Side-chain edits in a nanobody against inorganic pyrophosphatase

The starting design is a 120-residue nanobody (VHH) modelled against inorganic pyrophosphatase from Xanthomonas axonopodis pv. citri, where it sits over acidic loops and the neighbouring strands and helix. All structures here are computed, and each change in binding reflects a prediction of that variant's interface rather than a measurement.

Target sequence: MGLELVTSGKNLPEEINVVIEIPKDSEPVKYEVDKASGAIFVDRILSTPMRYPCNYGYVPNTLCGDGDPADVLVVLPLPLVPGSVVRCRPVGVLRMSDEAGSDEKILAVPIEKIFSGYAHIEDINQVSSHWMERIGHFFEHYKDLEKGKWVKLDGWGGAAEAKRILTESVERYNSDAP

Starting design: DVQLVESGGGLVQAGGSLRLSCAASGFNIRGWNTYWGRQAPGKGREWVSDITGGNGRTYYASSVKGRFTISRDNAKNTLYLQMNNLKPEDTALYYCVKILKRRGGPEKVWGQGTQVTVSS

Modelled complex:
Amino acid sequence: MGLELVTSGKNLPEEINVVIEIPKDSEPVKYEVDKASGAIFVDRILSTPMRYPCNYGYVPNTLCGDGDPADVLVVLPLPLVPGSVVRCRPVGVLRMSDEAGSDEKILAVPIEKIFSGYAHIEDINQVSSHWMERIGHFFEHYKDLEKGKWVKLDGWGGAAEAKRILTESVERYNSDAP
Amino acid sequence: DVQLVESGGGLVQAGGSLRLSCAASGFNIRGWNTYWGRQAPGKGREWVSDITGGNGRTYYASSVKGRFTISRDNAKNTLYLQMNNLKPEDTALYYCVKILKRRGGPEKVWGQGTQVTVSS
């Protein structure tokens, strides 16, 4: 079964399917799924030795204002294999922009069936500030050694904001896709 | 085709104001991220401000925050940059940008730019 058959989820925006690209704490390799082939491509080797603090991927069949699917950080104490699909609940959003414009990241936790340890987390104020600081630090600095690249953070939004972004991204996908 | 056409530049004295416009065609500005950049003589391109599609969240470079305001008029399909309290260092070619995609390498559409010159 190919990744092209994976939908955004059955109960958007409350549940989403996240296709994992980059495992938590992996070597500094930026993997990206190529939508046409379904293969996992190496986008680049990061110039800094920093490692992604969360499992990182995207929601299929979404289209954000930057022309890409919605990006998701999945909080889990374990790494997930690239290409795996995890059902998640959105709980927040990291507001950020970089040299190519806005690039907001949804923060999500797995559904209770997959990991009960985060079942109590429904909104950003229930996420450890230690986690939020680590995630923010990573994105602010991971491009520091790349000439002309930068990130500016503008804090965190809550679950309602994340869900609105996801709803808009599905609507955009369904109406503005060529 | 996606096209972006800037206007509203000119010569202005320090402390003055200008409003730049970016007429968009080939897409609905409401639904897509767009941003203003600038390029001063002898310098690289610098991001100035962006606005997200849909909810319209705005971001600003620290050098312009509090002085510049990005906005859009969805009915006119036009992006704006209101520039107040202009300084000589704001002198640059200002252009608007739409990102088509980021994956597999960013693809962008640029406007031709409009010159802003701030005299001291």

Numbering is sequential along each chain and follows no antibody scheme. In the binder's CDR1, Trp32 lies between the target's Leu63–Gly67 loop and the helix bearing Arg172 and Asp176. In CDR2, Asp50, Arg57 and Tyr59 meet the target around Arg95, Ser97, Ser102 and Glu104. In CDR3, Arg102 and Arg103 pair with target carboxylates. Each design below is made from, and compared with, the best one so far, called the template.

1. How does Gly31Arg alter the way the binder recognises the target? Predicted recognition improves. This CDR1 position keeps its backbone hydrogen bond to target Arg172, and the new side chain adds a salt bridge to Asp176 on the same helix, which probably explains the gain. The edit enters the template.

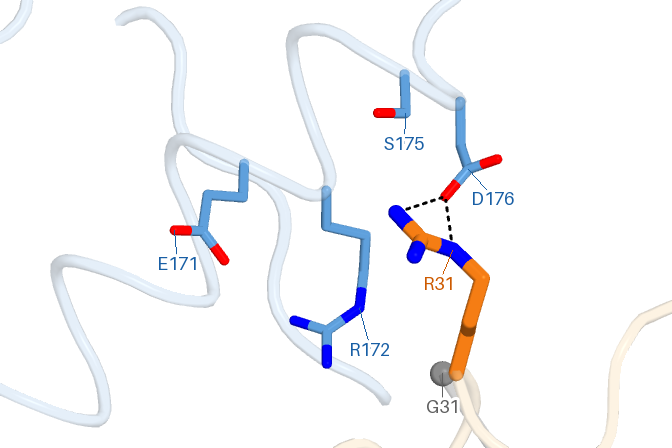
Gly31Arg beside target Arg172 and Asp176, with the old residue in gray, the new side chain in orange and target residues in blue. In every panel, a dashed line is a polar contact in that particular model; some don't hold up in repeat predictions, and the text doesn't count them.

2. In terms of binding, is Asn55Asp an improvement or a regression over the template? A regression is predicted. Asn55 in CDR2 only grazes the target helix, whereas Asp55 forms a salt bridge with its Arg164. Meanwhile, binder Tyr59 loses contact with target Arg95 and Glu104, and binder Arg31 comes near the like-charged target Arg172. These shifts together may outweigh the new bridge, and the template stands.

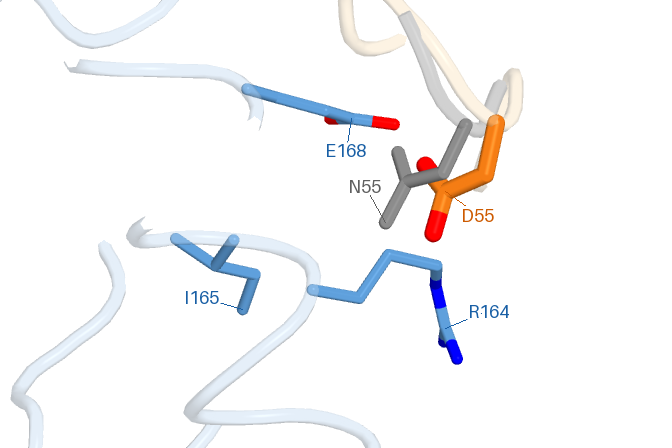
Asn55Asp with target Arg164, Ile165 and Glu168.

3. What does Arg57Tyr do to binding? It greatly weakens predicted binding. Arg57 in CDR2 forms a salt bridge with target Asp154, despite lying close to target Arg95. Tyrosine packs against and hydrogen-bonds to both but has no charge, and binder Arg31 also loses its bridge to target Asp176. Neutral contacts seem a poor substitute for ion pairs here, so Arg57 stays.

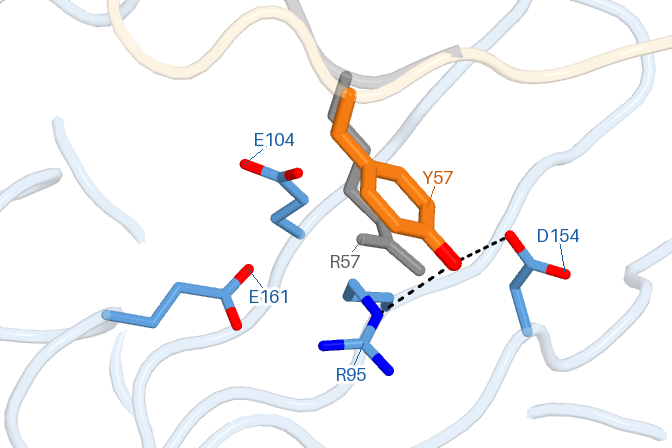
Arg57Tyr with target Arg95, Glu104, Asp154 and Glu161.

4. How does Arg102Tyr change recognition of the target? Modelled recognition becomes far worse. Arg102 in CDR3 forms salt bridges with target Asp66, Asp98 and Asp103, a cluster whose charge a neutral ring cannot offset. The tyrosine design cannot be placed reliably on the target, so its contacts are unknown, and it is set aside.

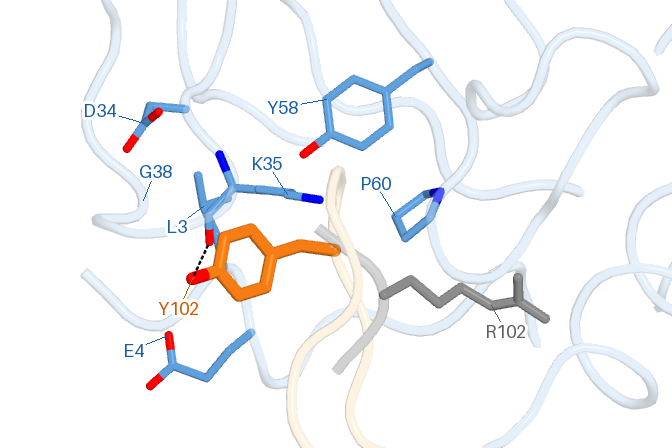
Arg102Tyr, with the template binder overlaid on the new pose and target Asp34, Lys35 and Tyr58 among the residues drawn.

5. Is Arg57Ile a step forward or back in binding? It is predicted to be a large step back, and is not kept. Isoleucine is short and nonpolar and cannot reproduce the arginine's salt bridge to target Asp154. No dependable arrangement of the complex emerges, but together with the tyrosine result, this suggests that the position needs a long, positive side chain.

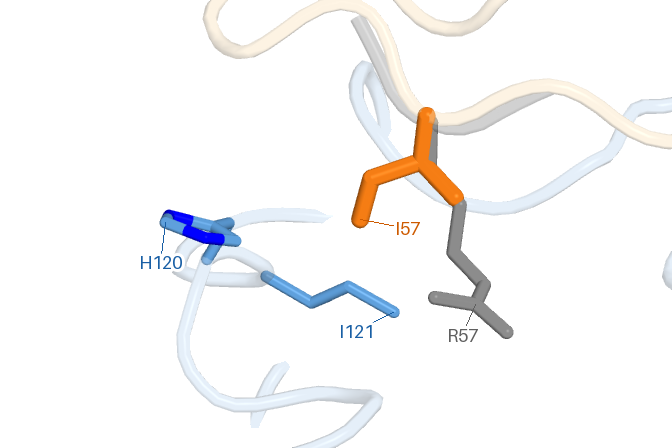
Arg57Ile near target His120 and Ile121, with the template binder overlaid on the new pose.

6. What effect does Trp32Asn have on binding? It sharply weakens computed binding. In the template, this CDR1 tryptophan rests against target Leu63, Gly65, Arg172 and Asp176; with asparagine, the binder's placement becomes uncertain. A small polar amide presumably cannot fill the space between loop and helix as the broad indole ring does. Trp32 is retained.

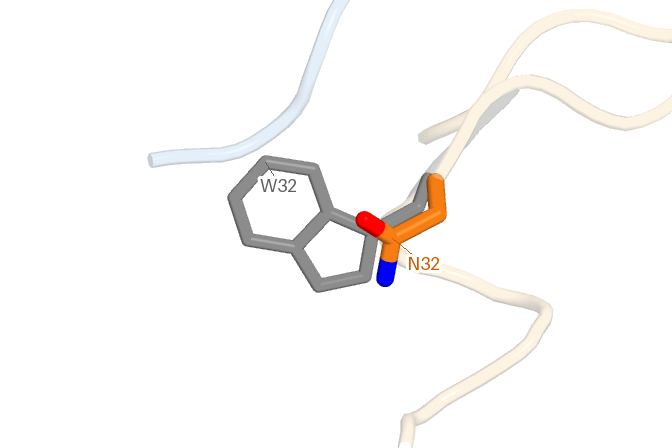
Trp32Asn, with the template binder overlaid on the new pose and no target residue within drawing range.

7. How does Arg102Asn affect the way the binder recognises the target? Predicted recognition worsens greatly, and the template is unchanged. Asparagine has neither the reach nor the charge to pair with target Asp66, Asp98 and Asp103, and the modelled complex is too uncertain to interpret. Polarity alone appears insufficient for this acidic cluster.

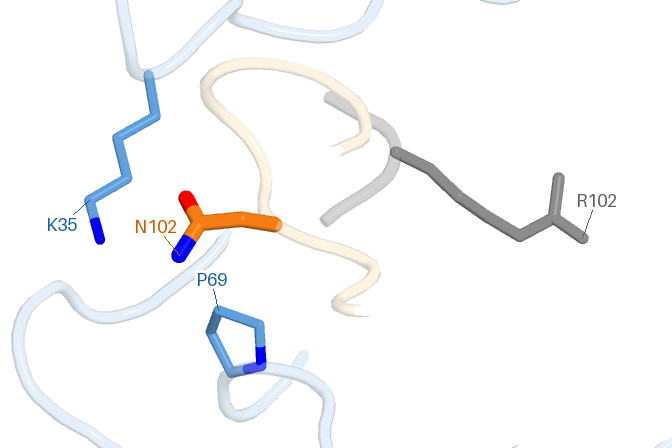
Arg102Asn near target Lys35 and Pro69, with the template binder overlaid on the new pose.

8. Is Gly104Glu/Lys108Tyr an improvement or a regression in binding? An improvement is predicted. Both original CDR3 residues only skim the target. Tyr108 now packs against target Ala100, which binder Pro106 ceases to touch, while the binder's new Glu104 sits near the like-charged target Asp34. The ring contact looks chemically more favorable, but neither edit is tested alone, so the credit cannot be divided. Both are carried forward.

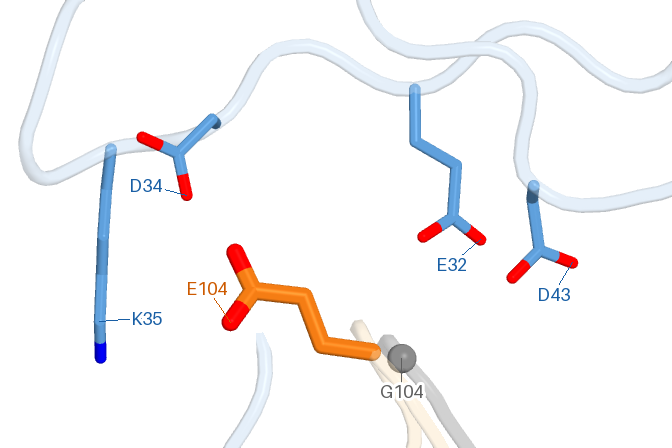
Gly104Glu with target Glu32, Asp34, Lys35 and Asp43.

9. What does Asn55Asp do to binding in this template? It strengthens predicted binding and is adopted. Asp55 again pairs with target Arg164, and now its backbone also hydrogen-bonds to target Glu168, despite their like charges. Binder Arg57 leaves target Arg95 and Asp154 for a salt bridge with target Glu104 and packing against Ile165. The contrast with design 2 suggests that this edit's value depends on how the surrounding interface settles.

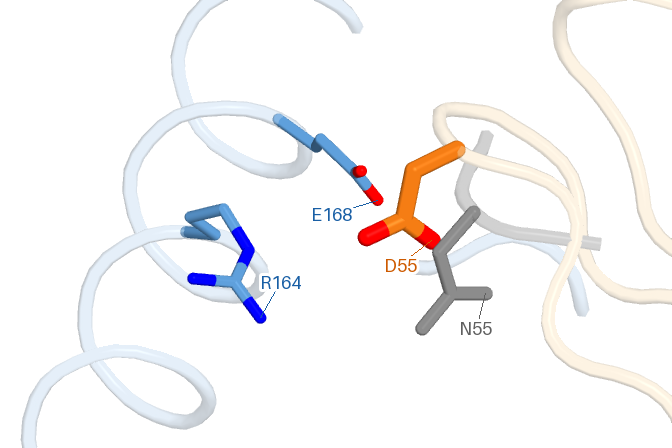
Asn55Asp with target Arg164 and Glu168.

10. How does Arg102Asn alter recognition on the updated template? Computed recognition is again far worse. This time the contacts can be read: Asn102 keeps the backbone hydrogen bond to target Asp68 but loses the salt bridges to Asp66, Asp98 and Asp103. That points to the charged side chain as the main contribution of Arg102, which stays.

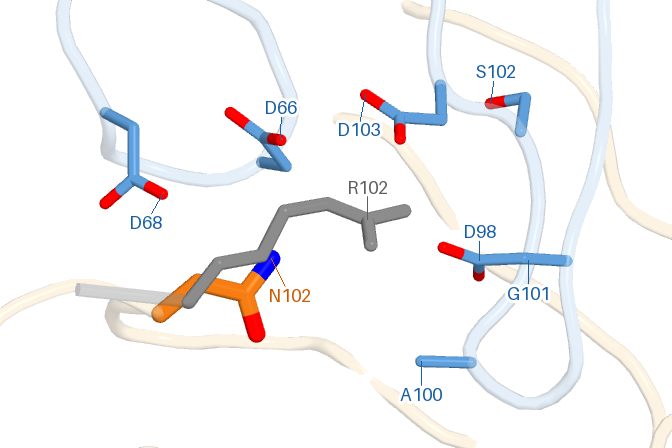
Arg102Asn with target Asp66, Asp68, Asp98 and Asp103.

11. For binding, is Arg103His/Glu104His an advance or a setback? Neither; it is predicted to perform on par, and the template stands. In CDR3, His103 gives up the arginine's salt bridge to target Glu21 but hydrogen-bonds to target Glu32 and Asp68. His104 removes the like-charge pairing with target Asp34. The gains and losses may cancel.

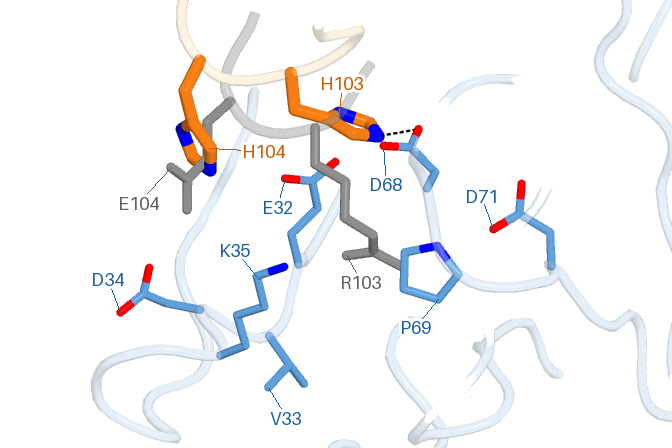
Arg103His/Glu104His with target Glu32, Asp34 and Asp68.

12. What does Asn33Thr do to binding? It weakens modelled binding and is dropped. Either residue at this CDR1 position lies against target Gly65 and shares a backbone hydrogen bond with it, so the local contacts do not explain the result. The cost may be indirect, since binder Arg31 and Trp32 lose target Asp176, and binder Tyr35 loses target Ala100.

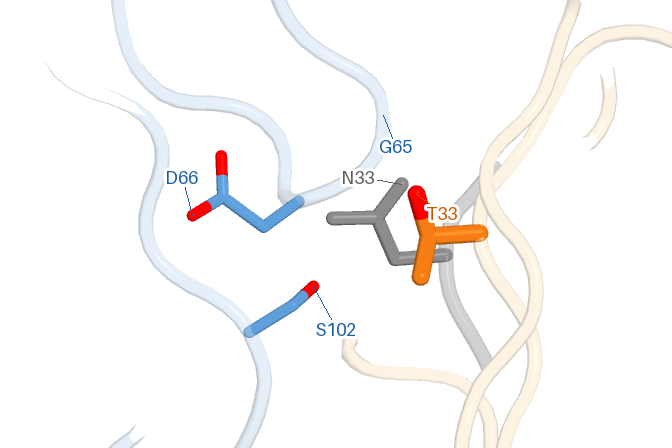
Asn33Thr with target Gly65, Asp66 and Ser102.

13. How does Glu104Asp change the binder's recognition of the target? Predicted recognition is essentially unchanged. The shorter acid no longer sits near target Asp34 and finds no consistent partner, suggesting that this CDR3 position is peripheral and its repulsion mild. The template keeps glutamate.

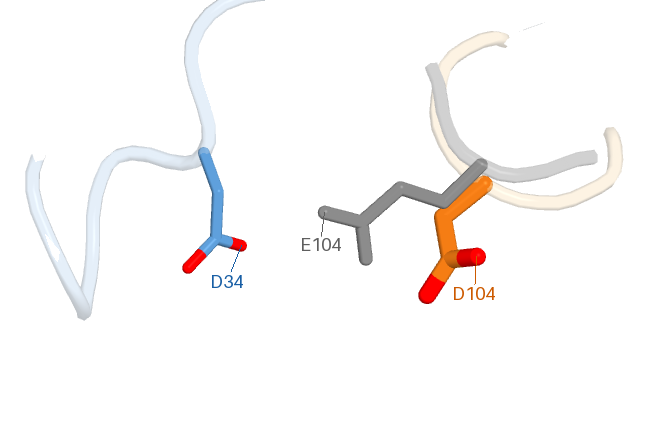
Glu104Asp with target Asp34.

14. Does Gly54His/Arg103Asn improve on the template's binding or fall behind it? It is predicted to fall far behind. In CDR2, where glycine hardly meets the target, His54 hydrogen-bonds to target Glu104 and presses against Ile165 and Glu168. Asn103 holds on to target Asp68 but loses the salt bridge to Glu21. Design 11 tolerates losing that bridge, which casts suspicion on bulk at position 54, though neither edit is isolated. Neither is kept.

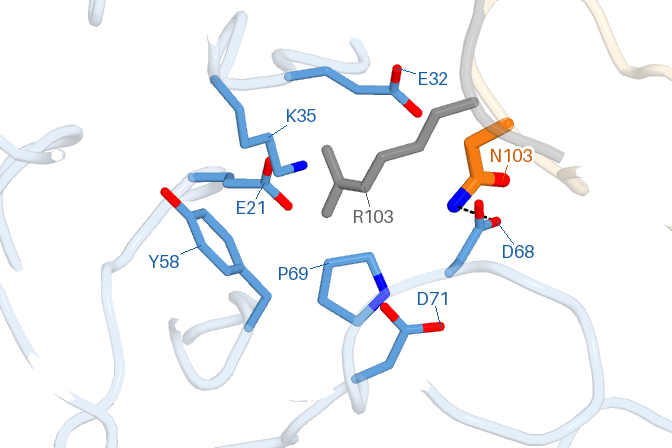
Arg103Asn with target Glu21, Glu32 and Asp68.

15. What happens to binding with Asn33Asp/Gly54Ser? Computed binding is much weaker, and both edits are discarded. Asp33 keeps the contacts with target Gly65 and adds a hydrogen bond to Ser102, while Ser54 merely brushes the target helix. Binder Asp50 and Asp55 lose hydrogen bonds to target Ser97 and Glu168, respectively. Negative charge beside an acidic loop, the loss of glycine's flexibility, or both could be responsible.

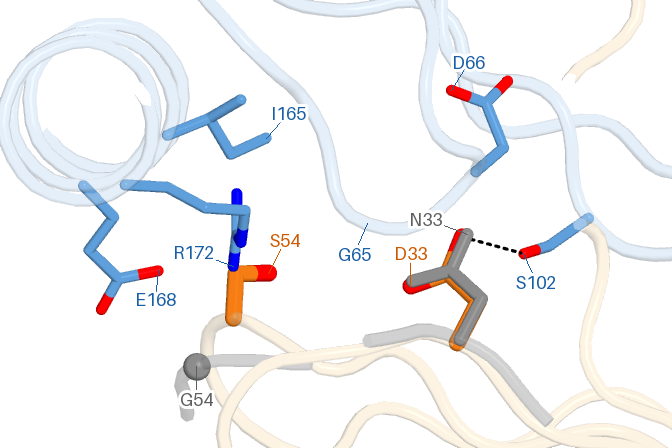
Asn33Asp/Gly54Ser with target Gly65, Ser102, Ile165 and Glu168.

16. How does Asn33Asp/Ile99Arg alter recognition? It worsens in the prediction, so the template stands. Arg99 in CDR3 preserves the isoleucine's packing against target Asp66 and Ala100, adding a salt bridge to the former and a hydrogen bond to the latter's backbone. Asp33 bonds to the backbone of target Asp66, but binder Tyr35 loses target Ala100 and Gly101. Every design replacing Asn33 fares worse, which makes that edit suspect without proving it the cause.

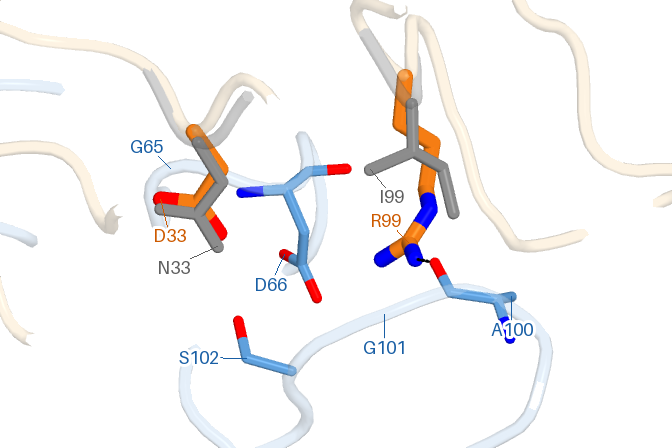
Asn33Asp/Ile99Arg with target Gly65, Asp66 and Ala100.

17. In terms of binding, is Ile99Lys an improvement or a regression? Neither; it is predicted to roughly match the template, which keeps isoleucine. Lysine still lies against target Ala100 and hydrogen-bonds to its backbone, but gives up the packing with target Asp66. Its long aliphatic stem may stand in for the nonpolar side chain.

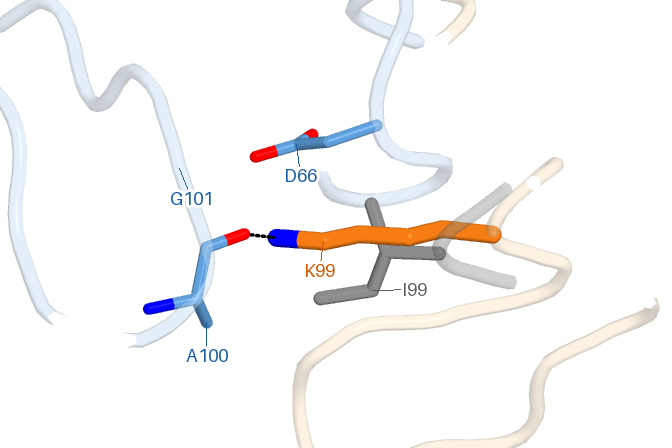
Ile99Lys with target Asp66, Ala100 and Gly101.

18. What does Tyr59Ser do to binding? Nothing notable; predicted binding holds steady. Tyr59 in CDR2 covers target Arg95, Ser102, Glu104 and Asp154 and hydrogen-bonds to that glutamate, whereas serine offers just a hydrogen bond to Asp154. The ring apparently contributes less than its broad contact suggests. The edit is not carried forward.

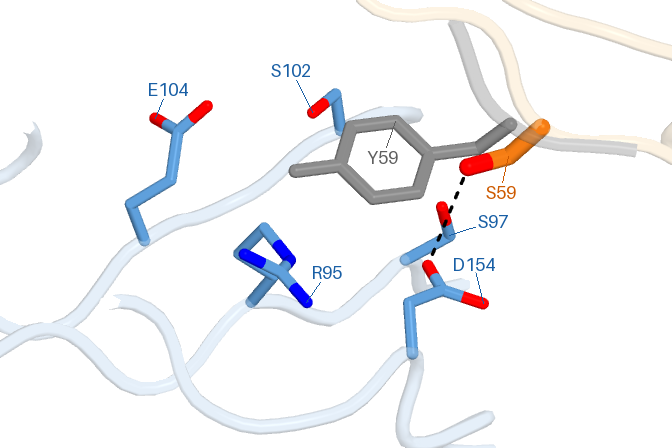
Tyr59Ser with target Arg95, Ser102, Glu104 and Asp154.

The best of the series is design 9, which carries Gly31Arg/Asn55Asp/Gly104Glu/Lys108Tyr. Its interface is modelled with confidence, and its predicted binding is far better than that of the starting design.

Final sequence: DVQLVESGGGLVQAGGSLRLSCAASGFNIRRWNTYWGRQAPGKGREWVSDITGGDGRTYYASSVKGRFTISRDNAKNTLYLQMNNLKPEDTALYYCVKILKRREGPEYVWGQGTQVTVSS

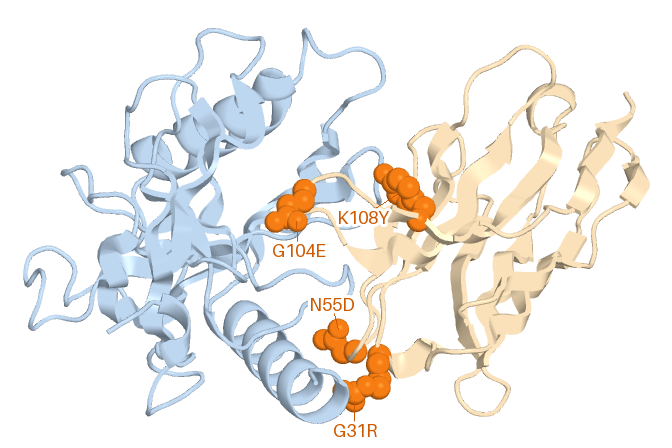
The whole final complex, with the target in pale blue, the binder in pale orange and side chains that differ from the start as orange spheres.

Against this target, the predictions favor long positive side chains that reach its carboxylates, supported by aromatic packing. The interface rests on binder Arg102 among target Asp66, Asp98 and Asp103, binder Arg57 beside target Glu104 and Glu168, and binder Trp32 between loop and helix. Arginine at binder position 31 adds a useful bridge to target Asp176. Glutamate at binder position 104 and tyrosine at 108 are favored as a pair, and aspartate at 55, facing target Arg164, helps only in the template that contains them.

Binder positions 59, 99, 103 and 104 each accept some substitution at little predicted cost. The predictions argue against neutral residues at 57 or 102, a small polar residue at 32 and threonine at 33. Less certainly, because the evidence comes from paired edits, they also favor avoiding aspartate at 33 and keeping glycine at 54.